Researcher: A tyrosine sits among leucines and acidic residues on one helix of the site. The target is an HTH tetR-type domain-containing protein, and the binder is a 76-residue minibinder.

Target: MVNQNQRGASSRDKILAAALGMIGENPGATLSVRAVAAKAGVSAGSLRYHFPTQRALQDAVLAILYDVAVSDHGIIHDQSVPARDRLIECLRQVLAPADVGEQARQAFSSLFNTFIAPEPTDTLRAAYLAMDREGQRRVEYWLTVLVNEGALADGDITRRARFLMTVLNGLSLERALPAEDSLLKTENETLHAAVDWVFNSRS

Starting binder: MDRDEELKLFALQFWYYMASNPKAKKALEKMLKKHEDNAGLQIRLYKYVLRSFRSGKPVTEETLEEEVRKYREEHR

Folding the sequences together gives this model.
Amino acid sequence: MVNQNQRGASSRDKILAAALGMIGENPGATLSVRAVAAKAGVSAGSLRYHFPTQRALQDAVLAILYDVAVSDHGIIHDQSVPARDRLIECLRQVLAPADVGEQARQAFSSLFNTFIAPEPTDTLRAAYLAMDREGQRRVEYWLTVLVNEGALADGDITRRARFLMTVLNGLSLERALPAEDSLLKTENETLHAAVDWVFNSRS
Amino acid sequence: MDRDEELKLFALQFWYYMASNPKAKKALEKMLKKHEDNAGLQIRLYKYVLRSFRSGKPVTEETLEEEVRKYREEHR
């Protein structure tokens, strides 16, 4: 029984790995039985045995992605840290992957060349809106945690999250631009001001 | 939001993170190719990369190799 977990190379795992790869290569990819089976190197019958419907396959892929999202959120739940500080740290974590200096410039340049410089198309618009919605949903989740604790007054979560997303977008651009030595200090002051607004807002 | 919209949102976020982190993208692609015969490990690597991007942790060849080592110890 030592190798029961080694069955991870099973047809089920091949199907899921193929689906994740297809999504990572082309976010518009359709996860049809035929396309996923071909990518996975399995028969359509084998795929349908593991995932009787396209909906079942989608649900299994989403379960993997949700598992990642939930395990990422320890600080927002850490009630030994004041609620404002928890939210500020979560917002900093959104900015951290871009870093500062050359890395931030490269990251923003990639975003600009993907979403801003080209002629707009329906695909490009859909990609941006999906990215924006995911960022909004993540901030709404953090605010909901704080509301459920009683640390943040119940109110218009969507509007508060939209405001914070706008602030994060502006700060992300500032990291990519030529900046004075005080960049990160000013960024920190802006984050505190934005979070204070959220906690002082009654609507 | 329905399942199709939800999946599209996650797919675009994953794609966006990879586009914004070209060194990490190259390292992941190299590692996925190296282990193309182990689908369970490939799923583990996708999950690791997504978790790392969401938490602001760097993804490098070294951190991916460590994840491979952990997977192998768990599946001995």

Modeller: Everything said here about structures and binding comes from computed predictions, not measurements. That tyrosine is target Y66, which meets the binder's first helix. The binder's third helix lies against target residues including D13, L20 and V68.

Researcher: Can I order L7->N/L12->I/Y16->F without worrying about losing binding?

Modeller: No, predicted binding drops sharply. All three sit in the first helix. Binder L7 nestles among target L31, Q58, V61 and L62, whereas asparagine keeps only L62. Binder I12 trades target A130 for M131, and F16 keeps the tyrosine's partners. A polar amide in a greasy patch is a plausible cause, though this step doesn't isolate it.

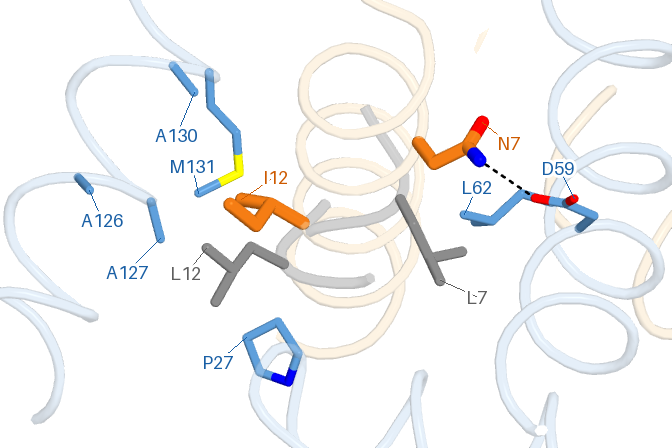
L12->I and L7->N near target P27, L62, A127 and M131, with old side chains gray, new ones orange and target residues blue. Dashes in these pictures mark polar contacts in a single prediction; the text goes by what most predictions agree on, which may be fewer bonds.

Researcher: Is L9->F/W15->F/R44->D bad news for binding?

Modeller: No, good news: predicted binding rises, and this becomes the working design. On the first helix, F9 keeps target A130 and extends to R133 and E134. Binder F15 stays against target P27 but exchanges T114 and F115 for L124 and A127. Position 44, on the third helix, has no lasting contact either way. The phenyl rings may fit these surfaces better, but no single mutation can take the credit.

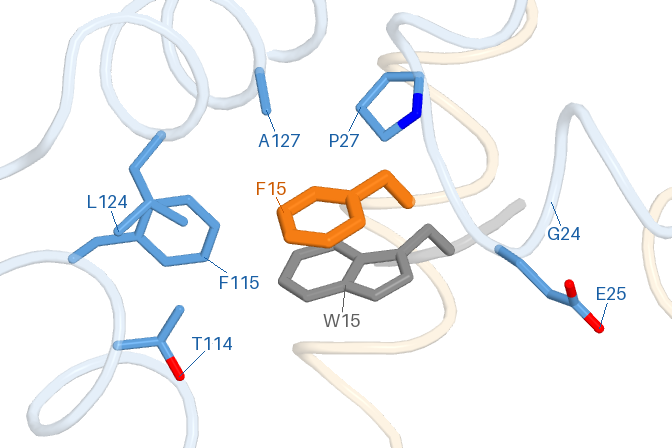
W15->F with target P27, T114, F115, L124 and A127.

Researcher: Is K8->F deleterious to binding?

Modeller: Yes, it is predicted to be. Binder K8, in the first helix, only grazes target P27, while phenylalanine rests on P27 and A127. The binder shifts, however, and its F9, L12 and Q13 lose target R133, A126 and M131, respectively. The new packing seems to come at its neighbours' expense.

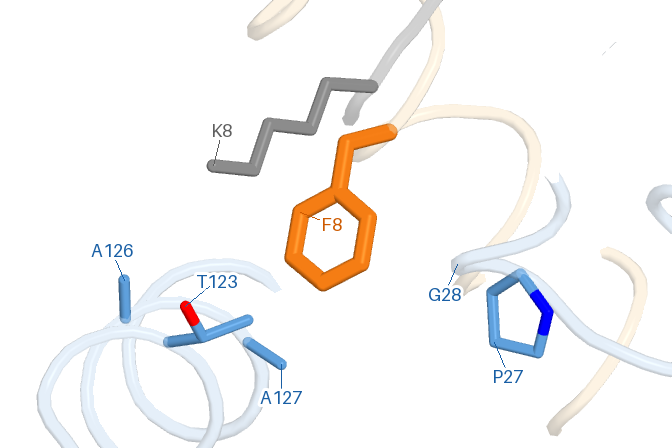
K8->F beside target P27 and A127.

Researcher: Is the R3->D/Y17->F/I43->M version a better binder than the working design?

Modeller: No, it is modelled as a far poorer one. Binder R3 forms a salt bridge with target D59 while lying near the positive R55; aspartate pairs with R55 but faces the negative D59. Binder F17 loses target M131, and M43 loses target L20. The blame can't be divided among them.

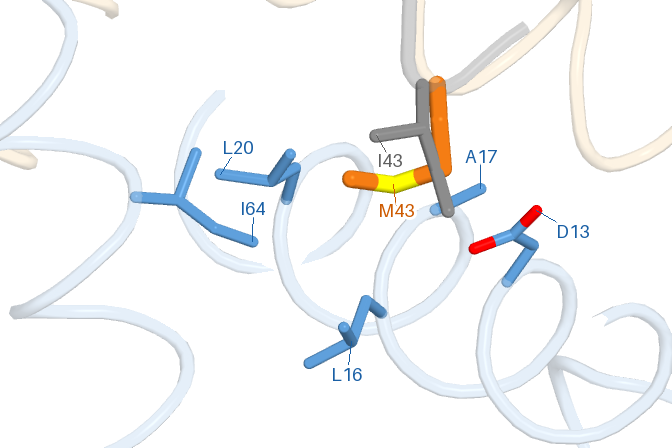
I43->M among target D13, L16, A17 and L20.

Researcher: Say whether I43->F raises binding.

Modeller: It doesn't; it lowers predicted binding greatly. On the third helix, I43 fits against target D13, L16, A17 and L20. The ring gives up A17 for target I64, and binder K47 loses its salt bridge to target D67. Phenylalanine is hydrophobic too, so shape is the likely problem.

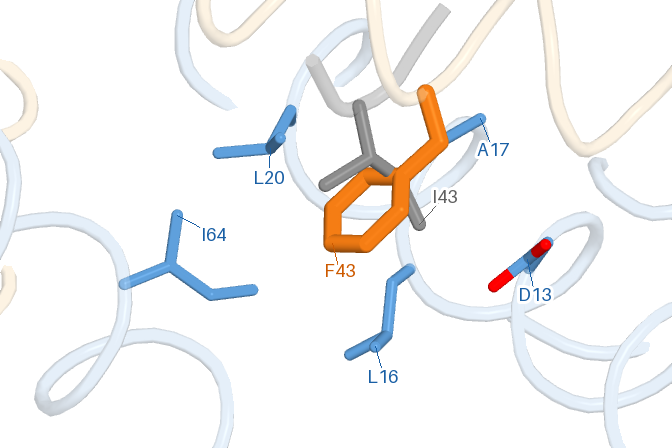
I43->F with target D13, L16, A17, L20 and I64.

Researcher: Can I order R51->K without risking binding?

Modeller: Yes, binding is expected to improve, so K51 joins the working design. This third-helix arginine pairs with target D67 and touches V68. Lysine gives up the salt bridge and lies against V68 and S71, while binder R54 gains a hydrogen bond to the backbone of target A69. The slimmer side chain may let this stretch settle better.

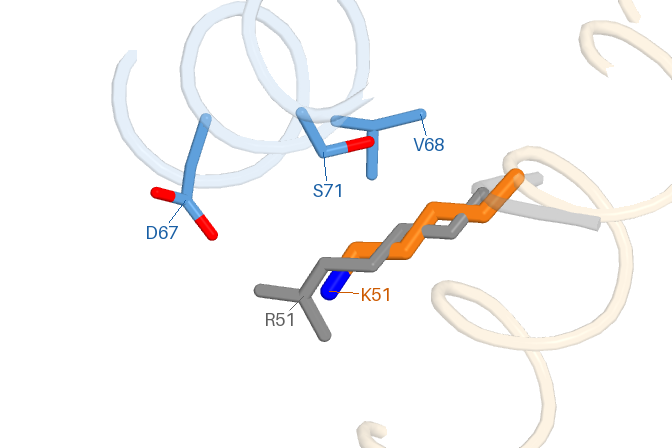
R51->K near target D67, V68 and S71.

Researcher: Frankly, is G40->N bad news?

Modeller: Yes, predicted binding suffers. Binder G40, in the third helix, hardly reaches target D13, and asparagine adds a hydrogen bond to it. Elsewhere, binder R54 stops resting against target R138. The local contacts don't explain the decline, although a new hydrogen bond need not repay the cost of displacing water.

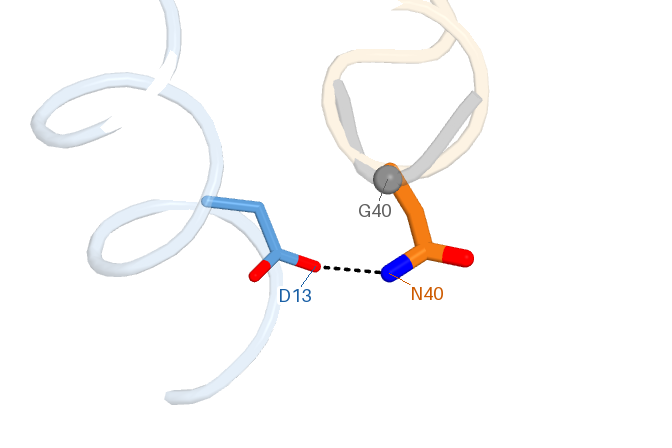
G40->N beside target D13.

Researcher: Is R3->E/F10->Y/Y46->M deleterious?

Modeller: Yes, the prediction is weaker binding. Binder E3 pairs with target R55 but sits near the like-charged D59 and no longer lies along Q58 and L62. Binder Y10 also loses target L62, and M46 swaps target G21 for A17. Uncovering that leucine may matter, but the effects aren't separable.

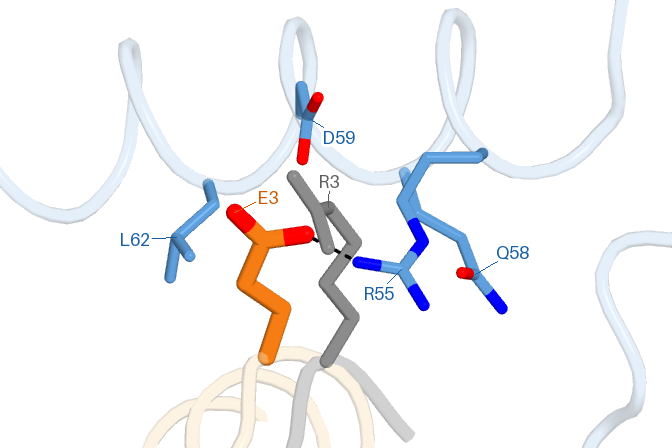
R3->E with target R55, Q58, D59 and L62.

Researcher: Does R54->E make a better binder than the working design?

Modeller: No, a poorer one by prediction. From the third helix, R54 forms salt bridges with target D72 and E134 and hydrogen bonds with A69 and R138. Glutamate loses all of these and touches only target V70. Despite the nearby R138, this patch appears to prefer a positive partner.

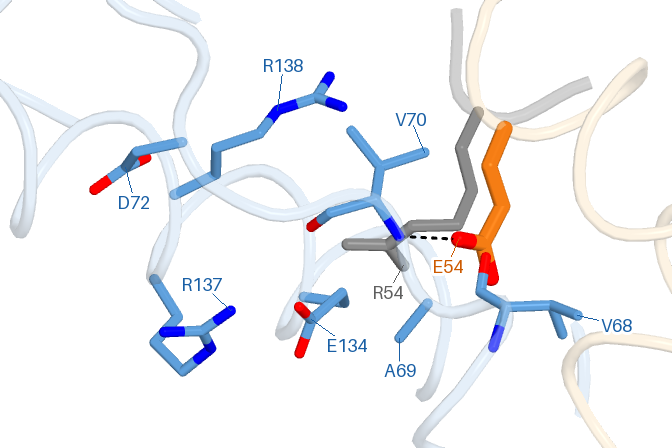
R54->E among target A69, V70, D72, E134 and R138.

Researcher: Tell me whether Q13->M raises binding.

Modeller: It doesn't; computed binding falls. Binder Q13, in the first helix, lies across target A130, M131 and E134. Methionine loses A130, while binder K51 and R54 lose packing against target S71 and R138. A polar amide may suit this partly charged surface better.

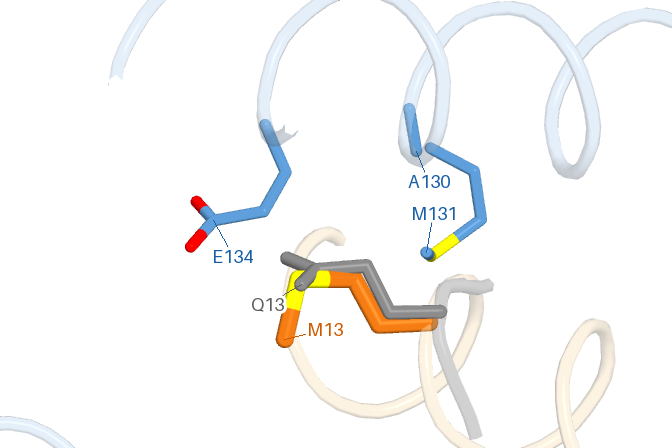
Q13->M against target A130, M131 and E134.

Researcher: Can I order Y46->L and count on keeping binding?

Modeller: No, expect a large drop. The ring of binder Y46, on the third helix, covers target L20 and G21, but leucine reaches only L20. Glycine leaves an open spot on a helix, which a flat ring probably covers better than a shorter, branched chain.

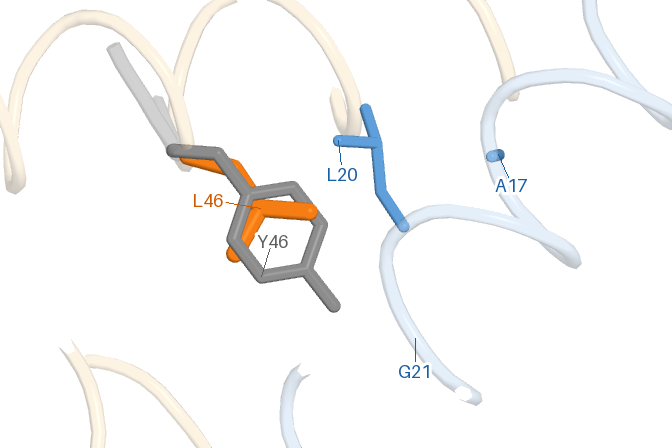
Y46->L near target A17, L20 and G21.

Researcher: Is I43->L bad news for binding?

Modeller: Yes, modelled binding suffers. Leucine keeps target D13 and L16 but loses A17 and L20, and binder K47 again parts from target D67. Leucine and isoleucine are the same size, so together with the phenylalanine result this suggests that isoleucine's particular branching matters.

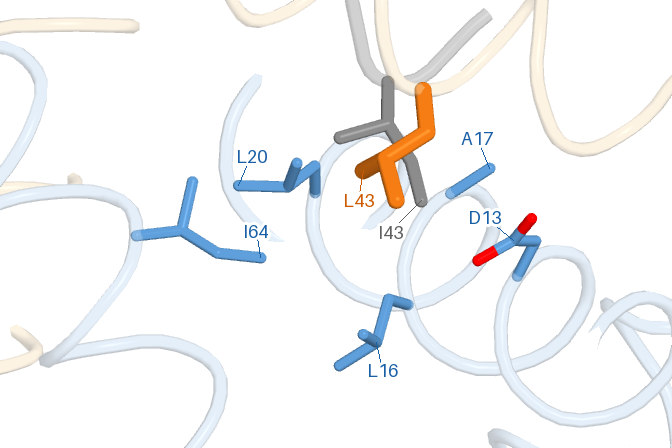
I43->L with target D13, L16, A17 and L20.

Researcher: Is Y16->F, taken alone, deleterious?

Modeller: Yes, it is predicted to weaken binding. This first-helix ring keeps target F115, A127, Y128 and M131 and even adds L111. Farther off, binder K51 and R54 lose contacts. The tyrosine's hydroxyl seems useful, but its immediate contacts don't show why.

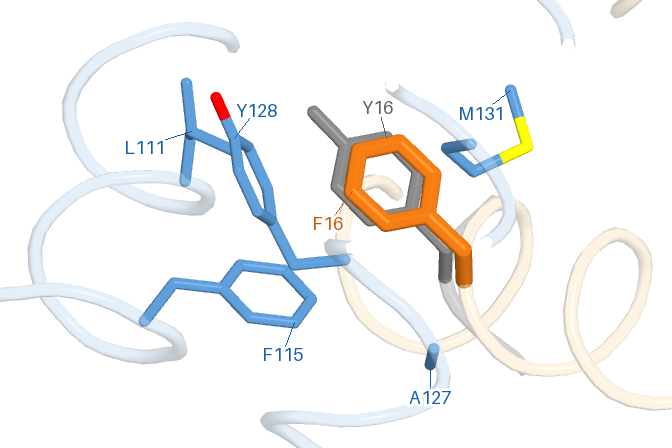
Y16->F among target L111, F115, A127, Y128 and M131.

Researcher: Is the R3->L version better than the working design?

Modeller: No, its predicted binding is much poorer. Near the start of the first helix, R3 lies along target R55, Q58 and L62 and pairs with D59. Leucine instead meets target L31 and Q58, and binder D4 loses its hydrogen bond to Q58. Every replacement tried here forfeits the D59 salt bridge, which suggests that the pairing is worth the repulsion from R55.

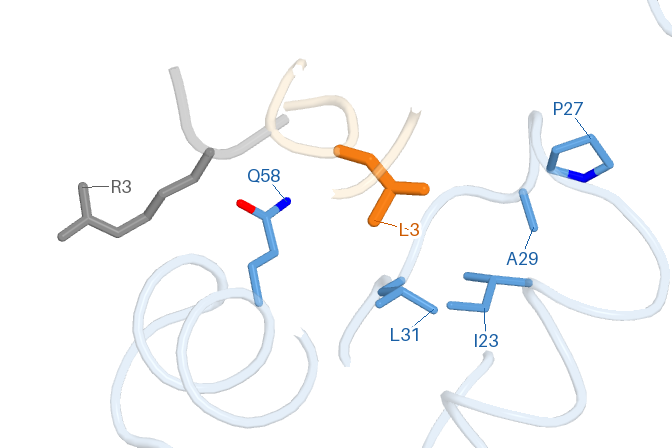
R3->L, with the old binder laid onto the new pose, near target L31 and Q58.

Researcher: Say whether E6->Q raises binding.

Modeller: It doesn't; predicted binding is about flat, and the working design keeps E6. At this first-helix position, both side chains rest against target L62 and Y66 and form a hydrogen bond to Y66. The negative charge therefore looks dispensable.

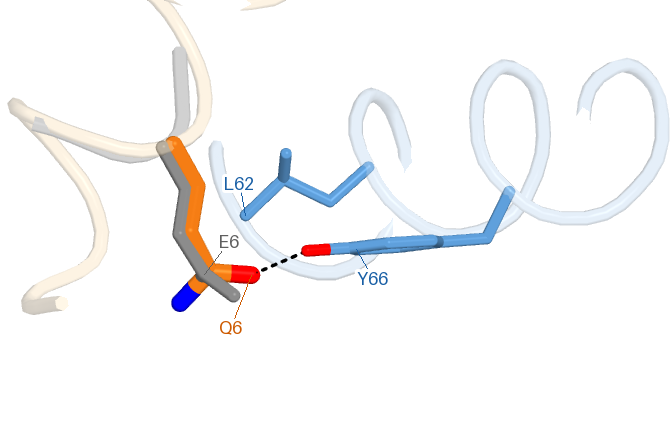
E6->Q beside target L62 and Y66.

Researcher: Can I order E6->K without worrying about binding?

Modeller: No, binding is predicted to fall steeply. Lysine loses target Y66 and only brushes L62, while binder F9 and L12 rearrange their contacts. Since glutamine is tolerated, the position probably needs a hydrogen-bond acceptor for the tyrosine's hydroxyl, which lysine's charged tip cannot supply.

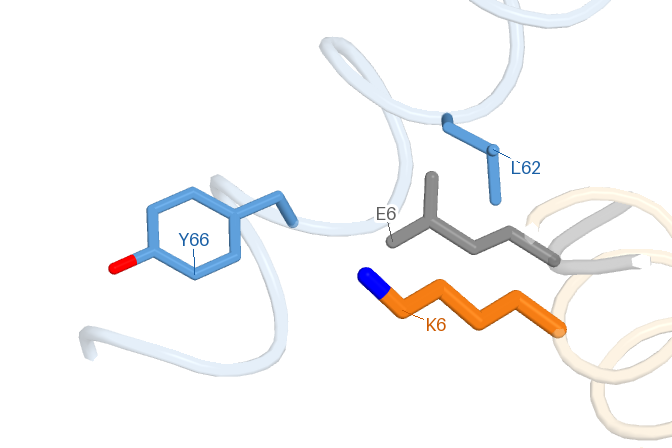
E6->K beside target L62 and Y66.

Researcher: Plainly, is N21->D bad news?

Modeller: Yes, computed binding suffers. This binder loop residue skims target S110 in either form, so its own contacts offer no explanation. The losses appear elsewhere: binder K51 leaves target V68 and S71, and binder R54 loses its hydrogen bond to target A69.

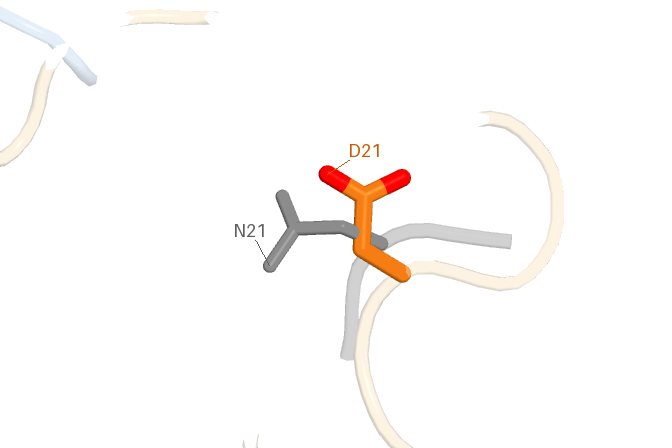
N21->D, with no target residue close enough to be drawn.

Researcher: Is A39->L deleterious to binding?

Modeller: Yes, severely so in the prediction. Binder A39, on the third helix, sits against target D13 and K14. With leucine, the binder can't be placed reliably, so there are no new contacts to interpret. There may simply be too little room for it.

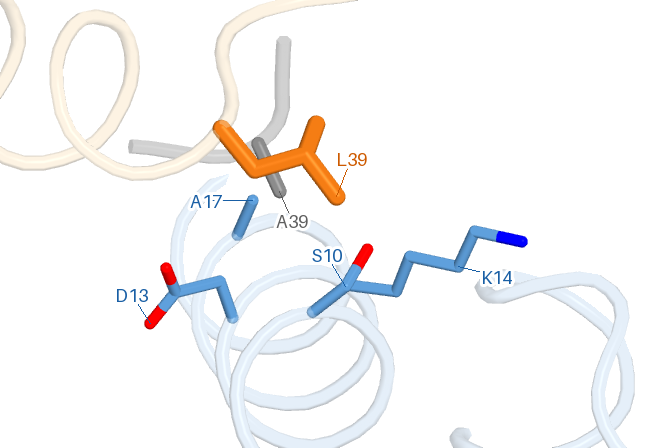
A39->L near target S10, D13, K14 and A17.

Researcher: Which design comes out best overall?

Modeller: The one carrying L9->F/W15->F/R44->D/R51->K. Its predicted binding is far better than the starting binder's, and its interface is modelled with confidence.

Final binder: MDRDEELKFFALQFFYYMASNPKAKKALEKMLKKHEDNAGLQIDLYKYVLKSFRSGKPVTEETLEEEVRKYREEHR

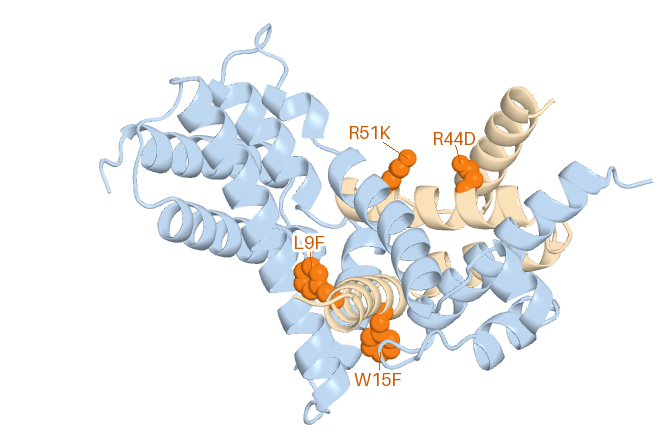
The whole final complex, with the target pale blue, the binder pale orange and side chains that differ from the start as orange spheres.

Researcher: What does this target want from a binder?

Modeller: The predictions favor a hydrophobic first helix, with L7 and F10 around target L62, and F9, L12, F15 and Y16 along the target helix bearing A127 and A130. The two new phenylalanines are supported only as part of a combined step. On the polar side, the predictions favor binder R3 for target D59, glutamate or glutamine at binder position 6 for target Y66, and binder Q13 beside target E134.

On the third helix, they favor small residues at 39 and 40, isoleucine at 43, tyrosine at 46 over target G21, lysine at 51, and arginine at 54 for target D72 and E134. They argue against reversing the charge at binder positions 6 or 54, putting leucine at 3, phenylalanine at 8 or aspartate at 21, and assuming that close substitutes such as I43->L or Y16->F are harmless.